# Shaping a nanobody against DinB

The target is the bacterial damage-inducible protein DinB: MNKLIERLDKAFSLTEDLVNGLTIQELALTLGDLPSNIIGEQVWCIVGARESYLQAIIHNEWIGFSCSLNDLSSHSSVMDSLETSSRSLMENIQSVELNDTQTDFLFTLLEHEVMHHGQLIRYMYGNKLTFPESWTKRYTV

The starting nanobody (VHH) is: QLQLVESGGGLVQAGGSMRLSCAASRNIENMWAGWHRQAPGKQRELVAKIEGDKTGYADSVKGRFTISRDNTKNTVYLQMNSLKVEDTAVYYCAAFDNKTRRLYWGQGTQVTVSS

Folding the sequences together gives this model.
Amino acid sequence: MNKLIERLDKAFSLTEDLVNGLTIQELALTLGDLPSNIIGEQVWCIVGARESYLQAIIHNEWIGFSCSLNDLSSHSSVMDSLETSSRSLMENIQSVELNDTQTDFLFTLLEHEVMHHGQLIRYMYGNKLTFPESWTKRYTV
Amino acid sequence: QLQLVESGGGLVQAGGSMRLSCAASRNIENMWAGWHRQAPGKQRELVAKIEGDKTGYADSVKGRFTISRDNTKNTVYLQMNSLKVEDTAVYYCAAFDNKTRRLYWGQGTQVTVSS
């Protein structure tokens, strides 16, 4: 459990580092000439997953995806959503011993966010954007 | 900040009834609320939940347990009927504040069902 919490915290911090280093215009970038959504929509999915897996933990079952981030045109709104969803999840899971079902939701959340990191690496390369130092340390980028 | 305080636990014979109360330090009308239990050597499990007018129960307690709330008293109840020895556990009240996205826990109350 402590290692899972540490890895979640690290993944969340990596997402914040990446997005903090992007401009609002860069959050609107696609994957060049390939069909894709925008970087901001990748971040929207990350925030929504953090919120939805917290609800799954509270309910002890998956109750569906939802996301409170509704303004992708404001960098401060995107950063606030990342910080709030991270704090909310971390504070709520550190205060109680979780059962196996809830722990499985946390593993799934970690897998989901790291999968988005893999996608975001493609966006960064495709748009010739510079990675923050934390990403060059964590990933081969 | 929200504080939750459980009461009503104790010793009861199998087949008996008991009502647990969870007093909240402020209004929880629009919050998800639930009762969890943890038996010795077992993981904590959600046994009953309420959000608005909707309730839900674990299969092991359906038909025997009823969750309710009195919003004028900021209190959530768990009525437990037809109690079994396997219902022996520490029972915890929880509430989730959708505005702050924070889950609050009580300290728990012991329920012991003897045969």
């Amino acid at each position: 459990m402590n290692k899972l919490i540490e890895r979640l915290d690290k993944a969340f911090s990596l997402t914040e580092d990446l997005v903090n280093g992007l401009t609002i215009q860069e959050l609107a970038l696609t994957l060049g000439d390939l069909p894709s959504n925008i970087i901001g929509e990748q971040v929207w999915c990350i925030v929504g997953a953090r919120e939805s897996y917290l609800q799954a933990i509270i309910h002890n079952e998956w109750i569906g995806f939802s996301c409170s981030l509704n303004d992708l045109s404001s960098h401060s709104s995107v950063m606030d959503s990342l910080e709030t969803s991270s704090r909310s999840l971390m504070e709520n899971i550190q205060s109680v011993e979780l059962n196996d079902t809830q722990t499985d939701f946390l593993f799934t959340l970690l897998e989901h966010e790291v999968m988005h990191h893999g996608q975001l690496i493609r966006y960064m390369y495709g748009n010739k954007l510079t990675f923050p130092e934390s990403w060059t340390k964590r990933y081969t980028v | 900040q929200l504080q939750l305080v459980e009461s009503g636990g104790g010793l009861v014979q199998a087949g008996g009834s008991m009502r647990l109360s969870c007093a909240a330090s402020r209004n929880i009308e629009n919050m998800w609320a639930g009762w969890h239990r943890q038996a010795p050597g077992k993981q904590r499990e959600l046994v009953a939940k309420i959000e608005g007018d909707k309730t839900g129960y674990a299969d092991s307690v359906k038909g025997r347990f009823t969750i309710s709330r009195d919003n004028t008293k900021n209190t959530v109840y768990l009525q437990m009927n037809s109690l079994k020895v396997e219902d022996t556990a520490v029972y915890y009240c929880a509430a989730f504040d959708n505005k702050t996205r924070r889950l609050y826990w009580g300290q728990g109350t012991q329920v012991t069902v003897s045969s």

The site includes target helix residues L54, I58, H59, S88, E91, N92 and D100, and loop residues N60, E61, V96 and N99. The nanobody meets this mixed hydrophobic and polar surface with its framework and its three variable loops, CDR1, CDR2 and CDR3. Numbering runs sequentially along each chain, without an antibody scheme.

All structures here are modelled, so every effect on binding is a prediction and not a measurement. Each candidate changes the best binder so far, called the incumbent.

## W32→L/F96→Q

Q: What follows from putting leucine at position 32 in CDR1 and glutamine at 96 in CDR3?

A: Predicted affinity falls sharply. In the incumbent, W32 rests against target I58 and H59, and F96 against target L54 and I58. The candidate has no reliable bound position. Stripping aromatic rings from around I58 is a plausible cause, though the pair cannot show which change matters more.

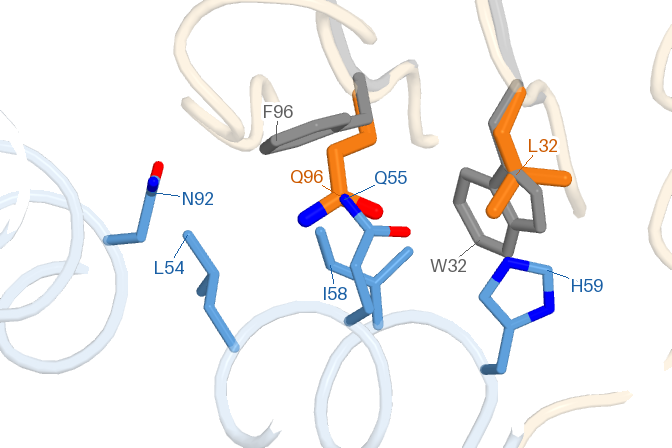
W32→L/F96→Q overlaid on the incumbent's pose, with old side chains gray, new ones orange, and target L54, Q55, I58, H59 and N92 blue. Only one of the repeated predictions is pictured each time, with dashes for its possible hydrogen bonds; some don't hold up in repeat predictions, and the text doesn't count them.

## W32→F

Q: How does a smaller aromatic residue, phenylalanine, do at position 32?

A: It scores far below the incumbent. The model cannot place this candidate with confidence. A single ring may cover target I58 and H59 less fully than tryptophan, a loss the rest of this sequence seems unable to absorb.

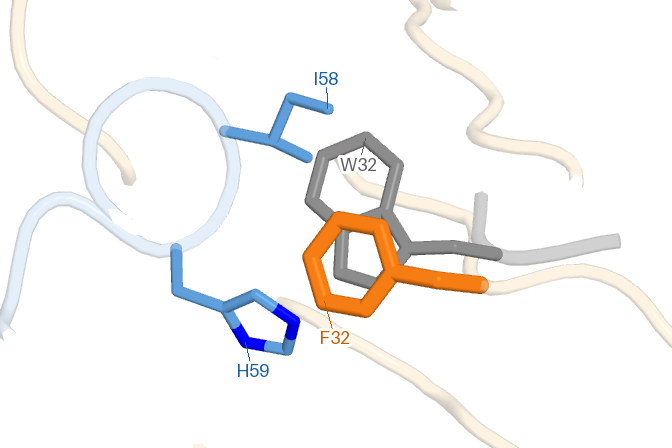
W32→F beside target I58 and H59.

## F96→A

Q: What if F96 in CDR3 is cut back to alanine?

A: This is predicted to weaken binding greatly. No dependable complex emerges. A methyl group probably cannot reach the hydrophobic side chains of target L54 and I58 as the phenyl ring does.

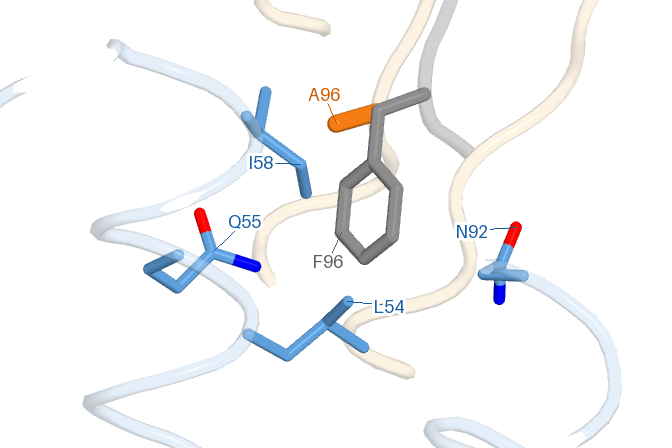
F96→A with target L54, Q55, I58 and N92.

## E51→H/R102→H

Q: How do histidines fare in place of binder E51 in CDR2 and R102 in CDR3?

A: The candidate is far inferior by the score. Binder E51 only grazes target H59, as R102 does target N92, yet replacing them leaves the docking uncertain. Such faint contacts do not explain the loss, which could come from either change or both.

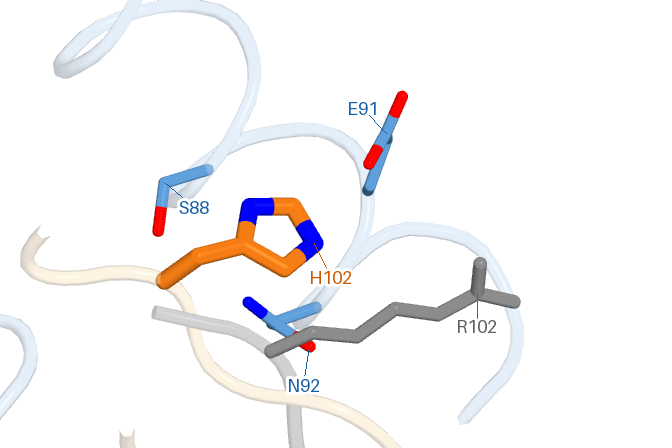
R102→H near target S88, E91 and N92.

## F96→T

Q: What does the small, branched threonine do at position 96?

A: It is predicted to impair binding severely, and the binder finds no settled position. Threonine is shorter and more polar than phenylalanine, so it likely makes a poor partner for target L54 and I58.

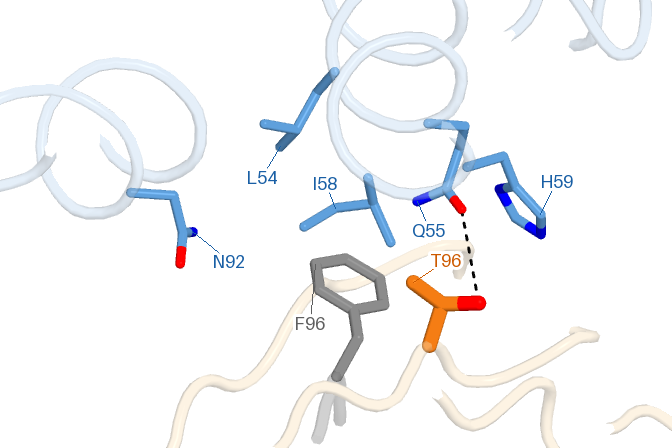
F96→T with target L54, Q55, I58, H59 and N92.

## T100→D

Q: What happens when binder T100 in CDR3 becomes a negatively charged aspartate?

A: Predicted affinity rises, and this candidate becomes the incumbent. Neither residue keeps a steady hold on the target. Nearby, binder R101 gains packing against target T84, while binder L103 loses its packing against target I58. The benefit may be indirect, through loop shape or charge, but the contacts do not settle the cause.

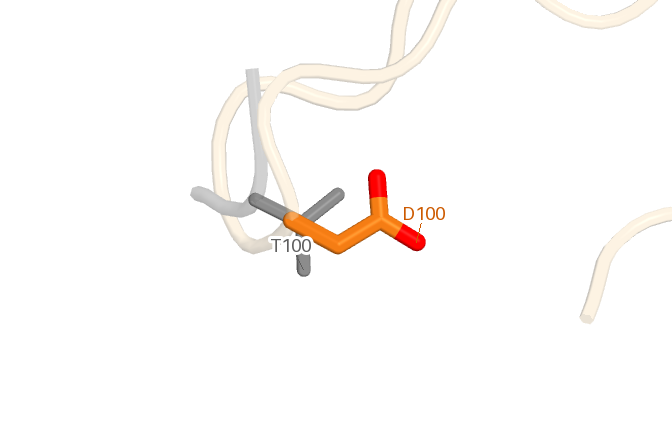
T100→D, with no target residue close enough to draw.

## K49→N

Q: With T100→D carried forward, how does asparagine compare with K49 in CDR2?

A: It scores far lower. The lysine hydrogen-bonds to both the backbone and side chain of target H59 and forms a salt bridge with target E61. With asparagine, the model offers no trustworthy arrangement. A short, neutral amide cannot supply the salt bridge and probably lacks the reach for H59.

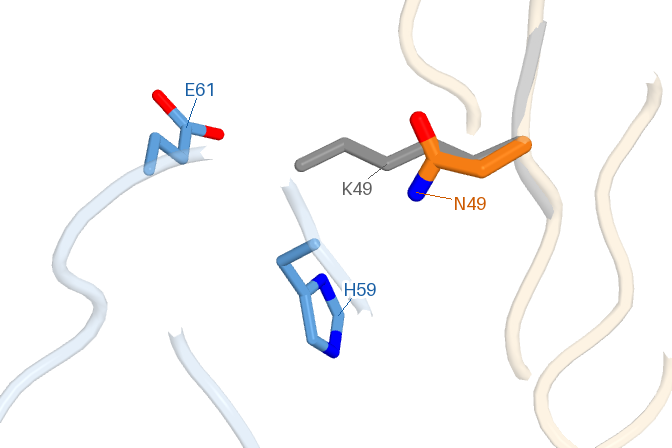
K49→N overlaid on the incumbent's pose, beside target H59 and E61.

## E51→Y

Q: What comes of a bulky tyrosine at binder position 51?

A: Predicted affinity drops steeply, and the binding mode becomes unclear. The original glutamate only brushes target H59, so that contact explains little. Tyrosine might crowd the area, or the lost negative charge might matter for positioning binder K49.

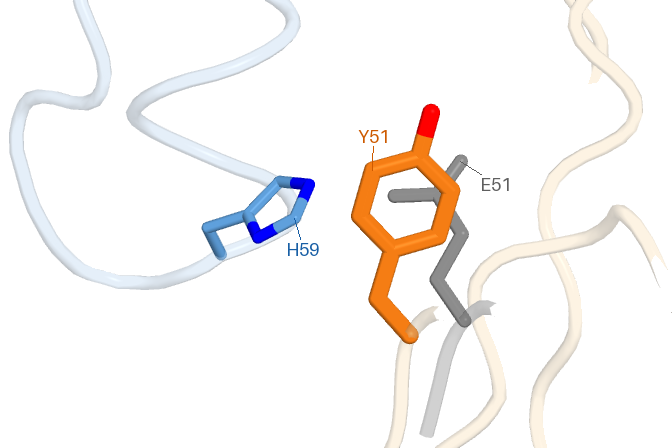
Binder E51→Y near target H59.

## L103→M

Q: How does methionine, another hydrophobic residue, compare with L103 in CDR3?

A: It is far inferior by the score, with no convincing placement on DinB. In the incumbent, L103 hydrogen-bonds to target N92 through its backbone, which methionine could also do in principle. The contacts therefore leave the result unexplained, although leucine's branched shape may help organize the loop.

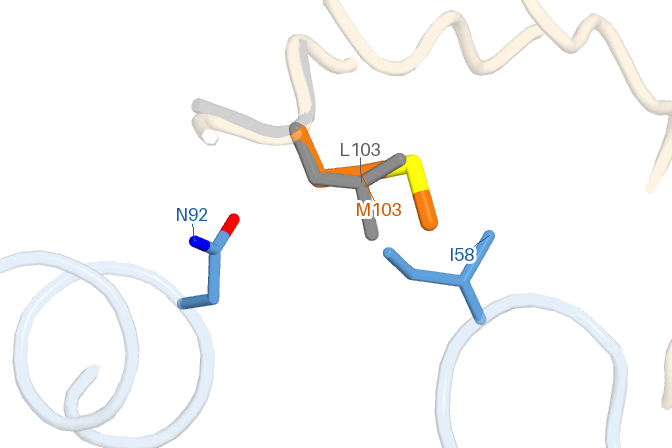
L103→M beside target I58 and N92.

## R102→K/L103→R

Q: What if CDR3 takes lysine at 102 and arginine at 103?

A: The pair is predicted to weaken binding greatly. R102's glancing contact with target N92 and L103's backbone hydrogen bond to it give way to an uncertain complex. Lysine preserves a charge, whereas arginine introduces one at a hydrophobic position. That makes L103→R the more drastic change chemically, but its effect is not isolated.

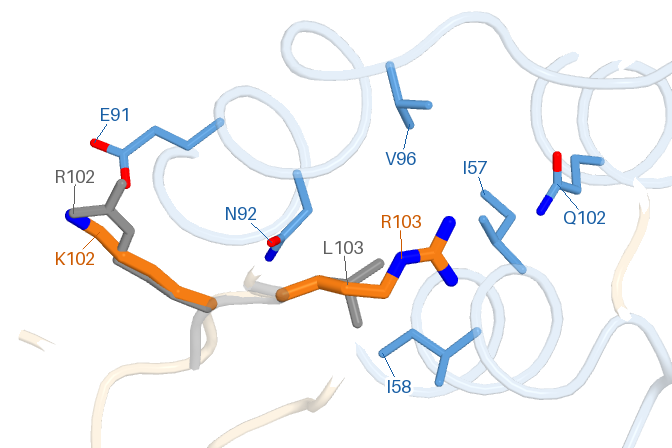
R102→K/L103→R overlaid on the incumbent's pose, among target residues including I58, E91, N92 and V96.

## E51→A/R102→K

Q: How does R102→K fare alongside alanine at binder position 51?

A: This candidate scores far below the incumbent. It still docks, with K102 skimming target N92 much as arginine does. A51 loses the light touch on target H59, and framework R44 no longer lies against target V96. These modest shifts hardly account for so large a fall. Every candidate that replaces binder E51 has done badly, suggesting that the glutamate matters, though K102 may contribute here.

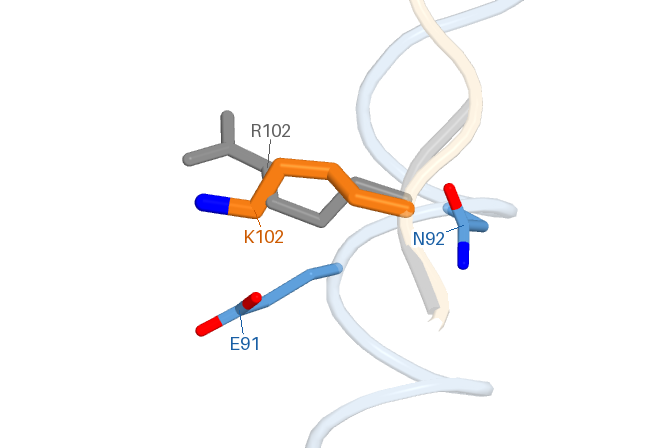
R102→K near target E91 and N92.

## R101→Q

Q: What is the effect of neutral glutamine in place of R101 in CDR3?

A: Predicted affinity is essentially unchanged, and the incumbent stays. Arginine forms a salt bridge with target E51, hydrogen-bonds to target S68, and lies against target T84 and S88. Glutamine keeps only the S88 packing, along with the hydrogen bonds from its own backbone to target S88 and N92. Arginine's polar contacts apparently bring little net benefit, perhaps because they barely repay the cost of shedding water.

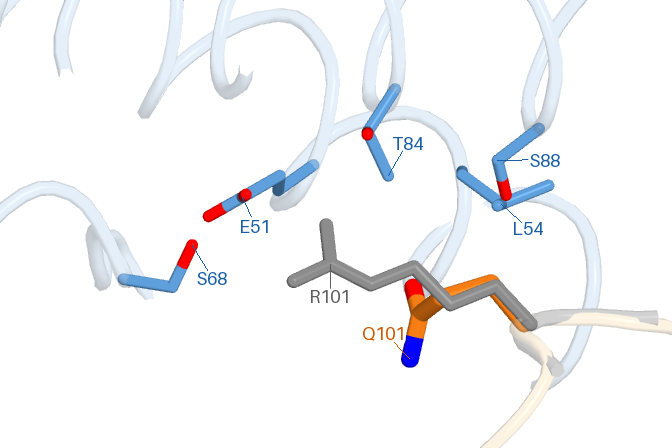
R101→Q with target E51, L54, S68, T84 and S88.

## W32→Y

Q: How does tyrosine, an aromatic residue with a hydroxyl group, serve at position 32?

A: It is predicted to impair binding. Tyrosine retains the packing against target I58 and H59 and adds a hydrogen bond to the I58 backbone, while binder L103 regains its contact with I58. These gains do not explain the decline. Perhaps burying the hydroxyl costs more than its hydrogen bond returns.

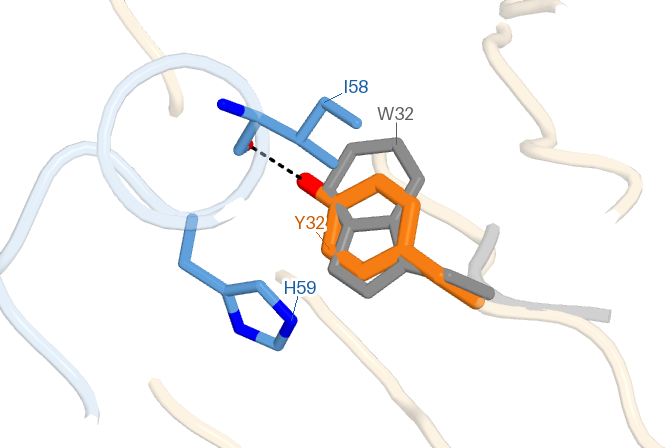
W32→Y beside target I58 and H59.

## K49→A

Q: What happens when K49 is shortened to alanine?

A: Predicted affinity falls a long way, and no reliable complex is found. Alanine's side chain can offer neither the hydrogen bonds to target H59 nor the salt bridge to target E61. As with asparagine, lost reach and charge are the likely reasons.

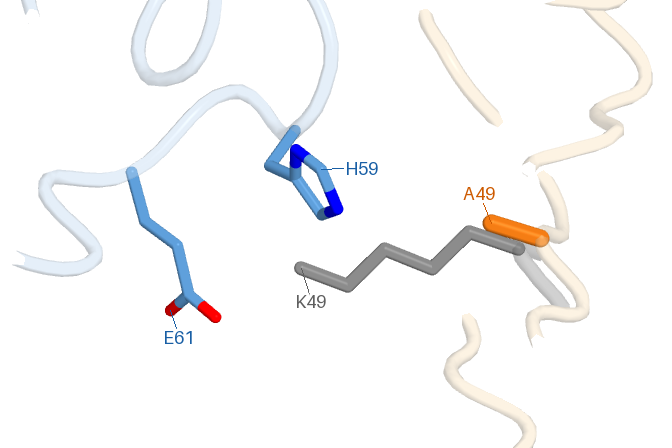
K49→A beside target H59 and E61.

## F96→L

Q: How does leucine, hydrophobic but without a ring, do at position 96?

A: It scores far below phenylalanine and leaves the binder's placement in doubt. Taken with the alanine and threonine candidates, this suggests that hydrophobicity alone is insufficient. Target L54 and I58 seem to favor the size and flat face of the ring.

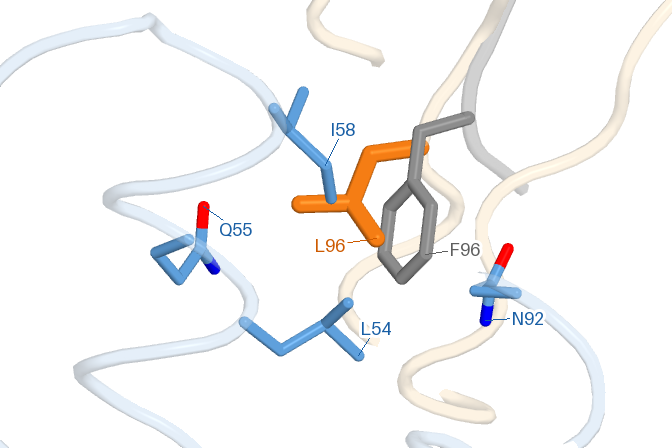
F96→L with target L54, Q55, I58 and N92.

## W32→F/R101→L

Q: What results from combining phenylalanine at 32 in CDR1 with leucine at 101 in CDR3?

A: The pair is predicted to strengthen binding greatly, and both changes join T100→D in the new incumbent. F32 sits against target I58 and H59, as tryptophan does. L101 gives up arginine's contacts with target E51, S68 and T84, but keeps the packing against target S88 and the backbone hydrogen bonds to S88 and N92. Binder L103 again leans on target I58.

W32→F alone scores far below the starting design, so its effect appears to depend on the surrounding sequence. Leucine may let CDR3 settle in a way that suits the smaller ring. However, R101→L is not tested alone and T100→D is also present, so no single change can take the credit.

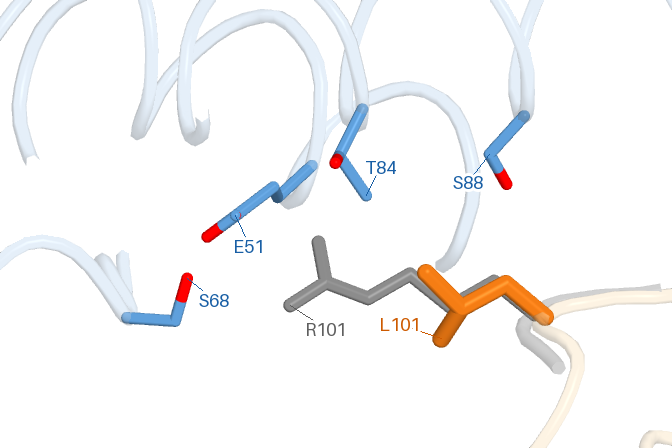
R101→L with target E51, S68, T84 and S88.

## R102→F/L103→V

Q: On this incumbent, how do phenylalanine at 102 and valine at 103 fare?

A: They are far inferior by the score. R102 now forms a salt bridge with target E91, while L103 touches target I58 and hydrogen-bonds through its backbone to target N92. The candidate cannot be docked with confidence. Losing the charge, shortening the hydrophobic side chain, or both could be responsible.

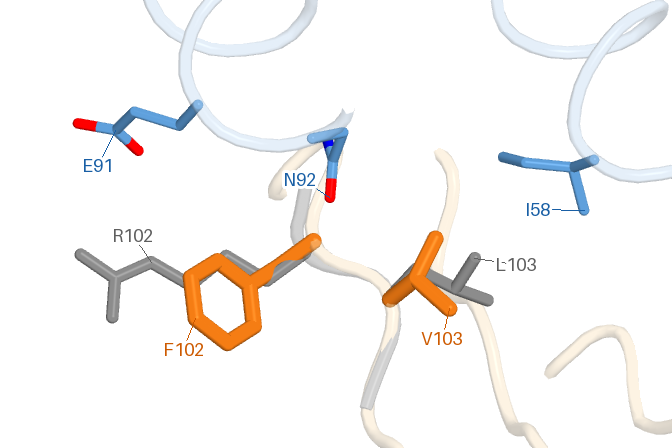
R102→F/L103→V overlaid on the incumbent's pose, near target I58, E91 and N92.

## K49→T

Q: What does threonine, with its hydroxyl group, do in place of K49?

A: It is predicted to impair binding severely, with no well-defined bound position. Here lysine packs against target H59 as well as hydrogen-bonding to it and pairing with target E61. Threonine can form hydrogen bonds, but like asparagine and alanine it is short and uncharged, which probably explains their shared outcome.

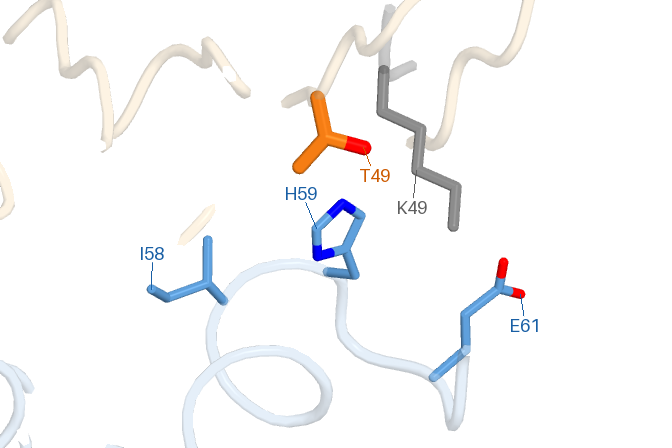
K49→T with target I58, H59 and E61.

## The resulting design

The best design carries W32→F/T100→D/R101→L, scores far above the start and has a confidently predicted interface.

Its sequence is: QLQLVESGGGLVQAGGSMRLSCAASRNIENMFAGWHRQAPGKQRELVAKIEGDKTGYADSVKGRFTISRDNTKNTVYLQMNSLKVEDTAVYYCAAFDNKDLRLYWGQGTQVTVSS

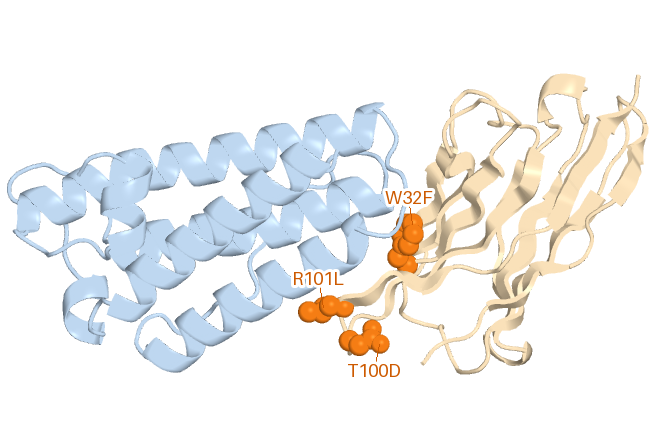
The whole final complex, with DinB pale blue, the nanobody pale orange, and the side chains changed by W32→F/T100→D/R101→L as orange spheres.

## What DinB wants from a binder

The predictions favor hydrophobic cover around target I58, supplied by binder F32, F96 and L103. Position 96 prefers phenylalanine to every smaller or more polar replacement tried, and 103 prefers leucine even to methionine. At 32, phenylalanine is favored in the company of binder D100 and L101, whereas tryptophan does better in the starting sequence. Position 101 appears to need its backbone hydrogen bonds and packing against target S88 more than a positive charge.

Around this patch, the predictions favor long, positive side chains: K49 facing target H59 and E61, and R102 facing target E91. They also favor keeping binder E51, which hydrogen-bonds to target H59 in the final model. The framework completes the interface, with Q43 meeting target N99 and D100, R44 meeting N99, L46 meeting H59 and N60, and W105 meeting V96, though no candidate tests these positions.

By these predictions, the changes to avoid are shortening K49, removing the ring of F96, and replacing binder E51 or L103.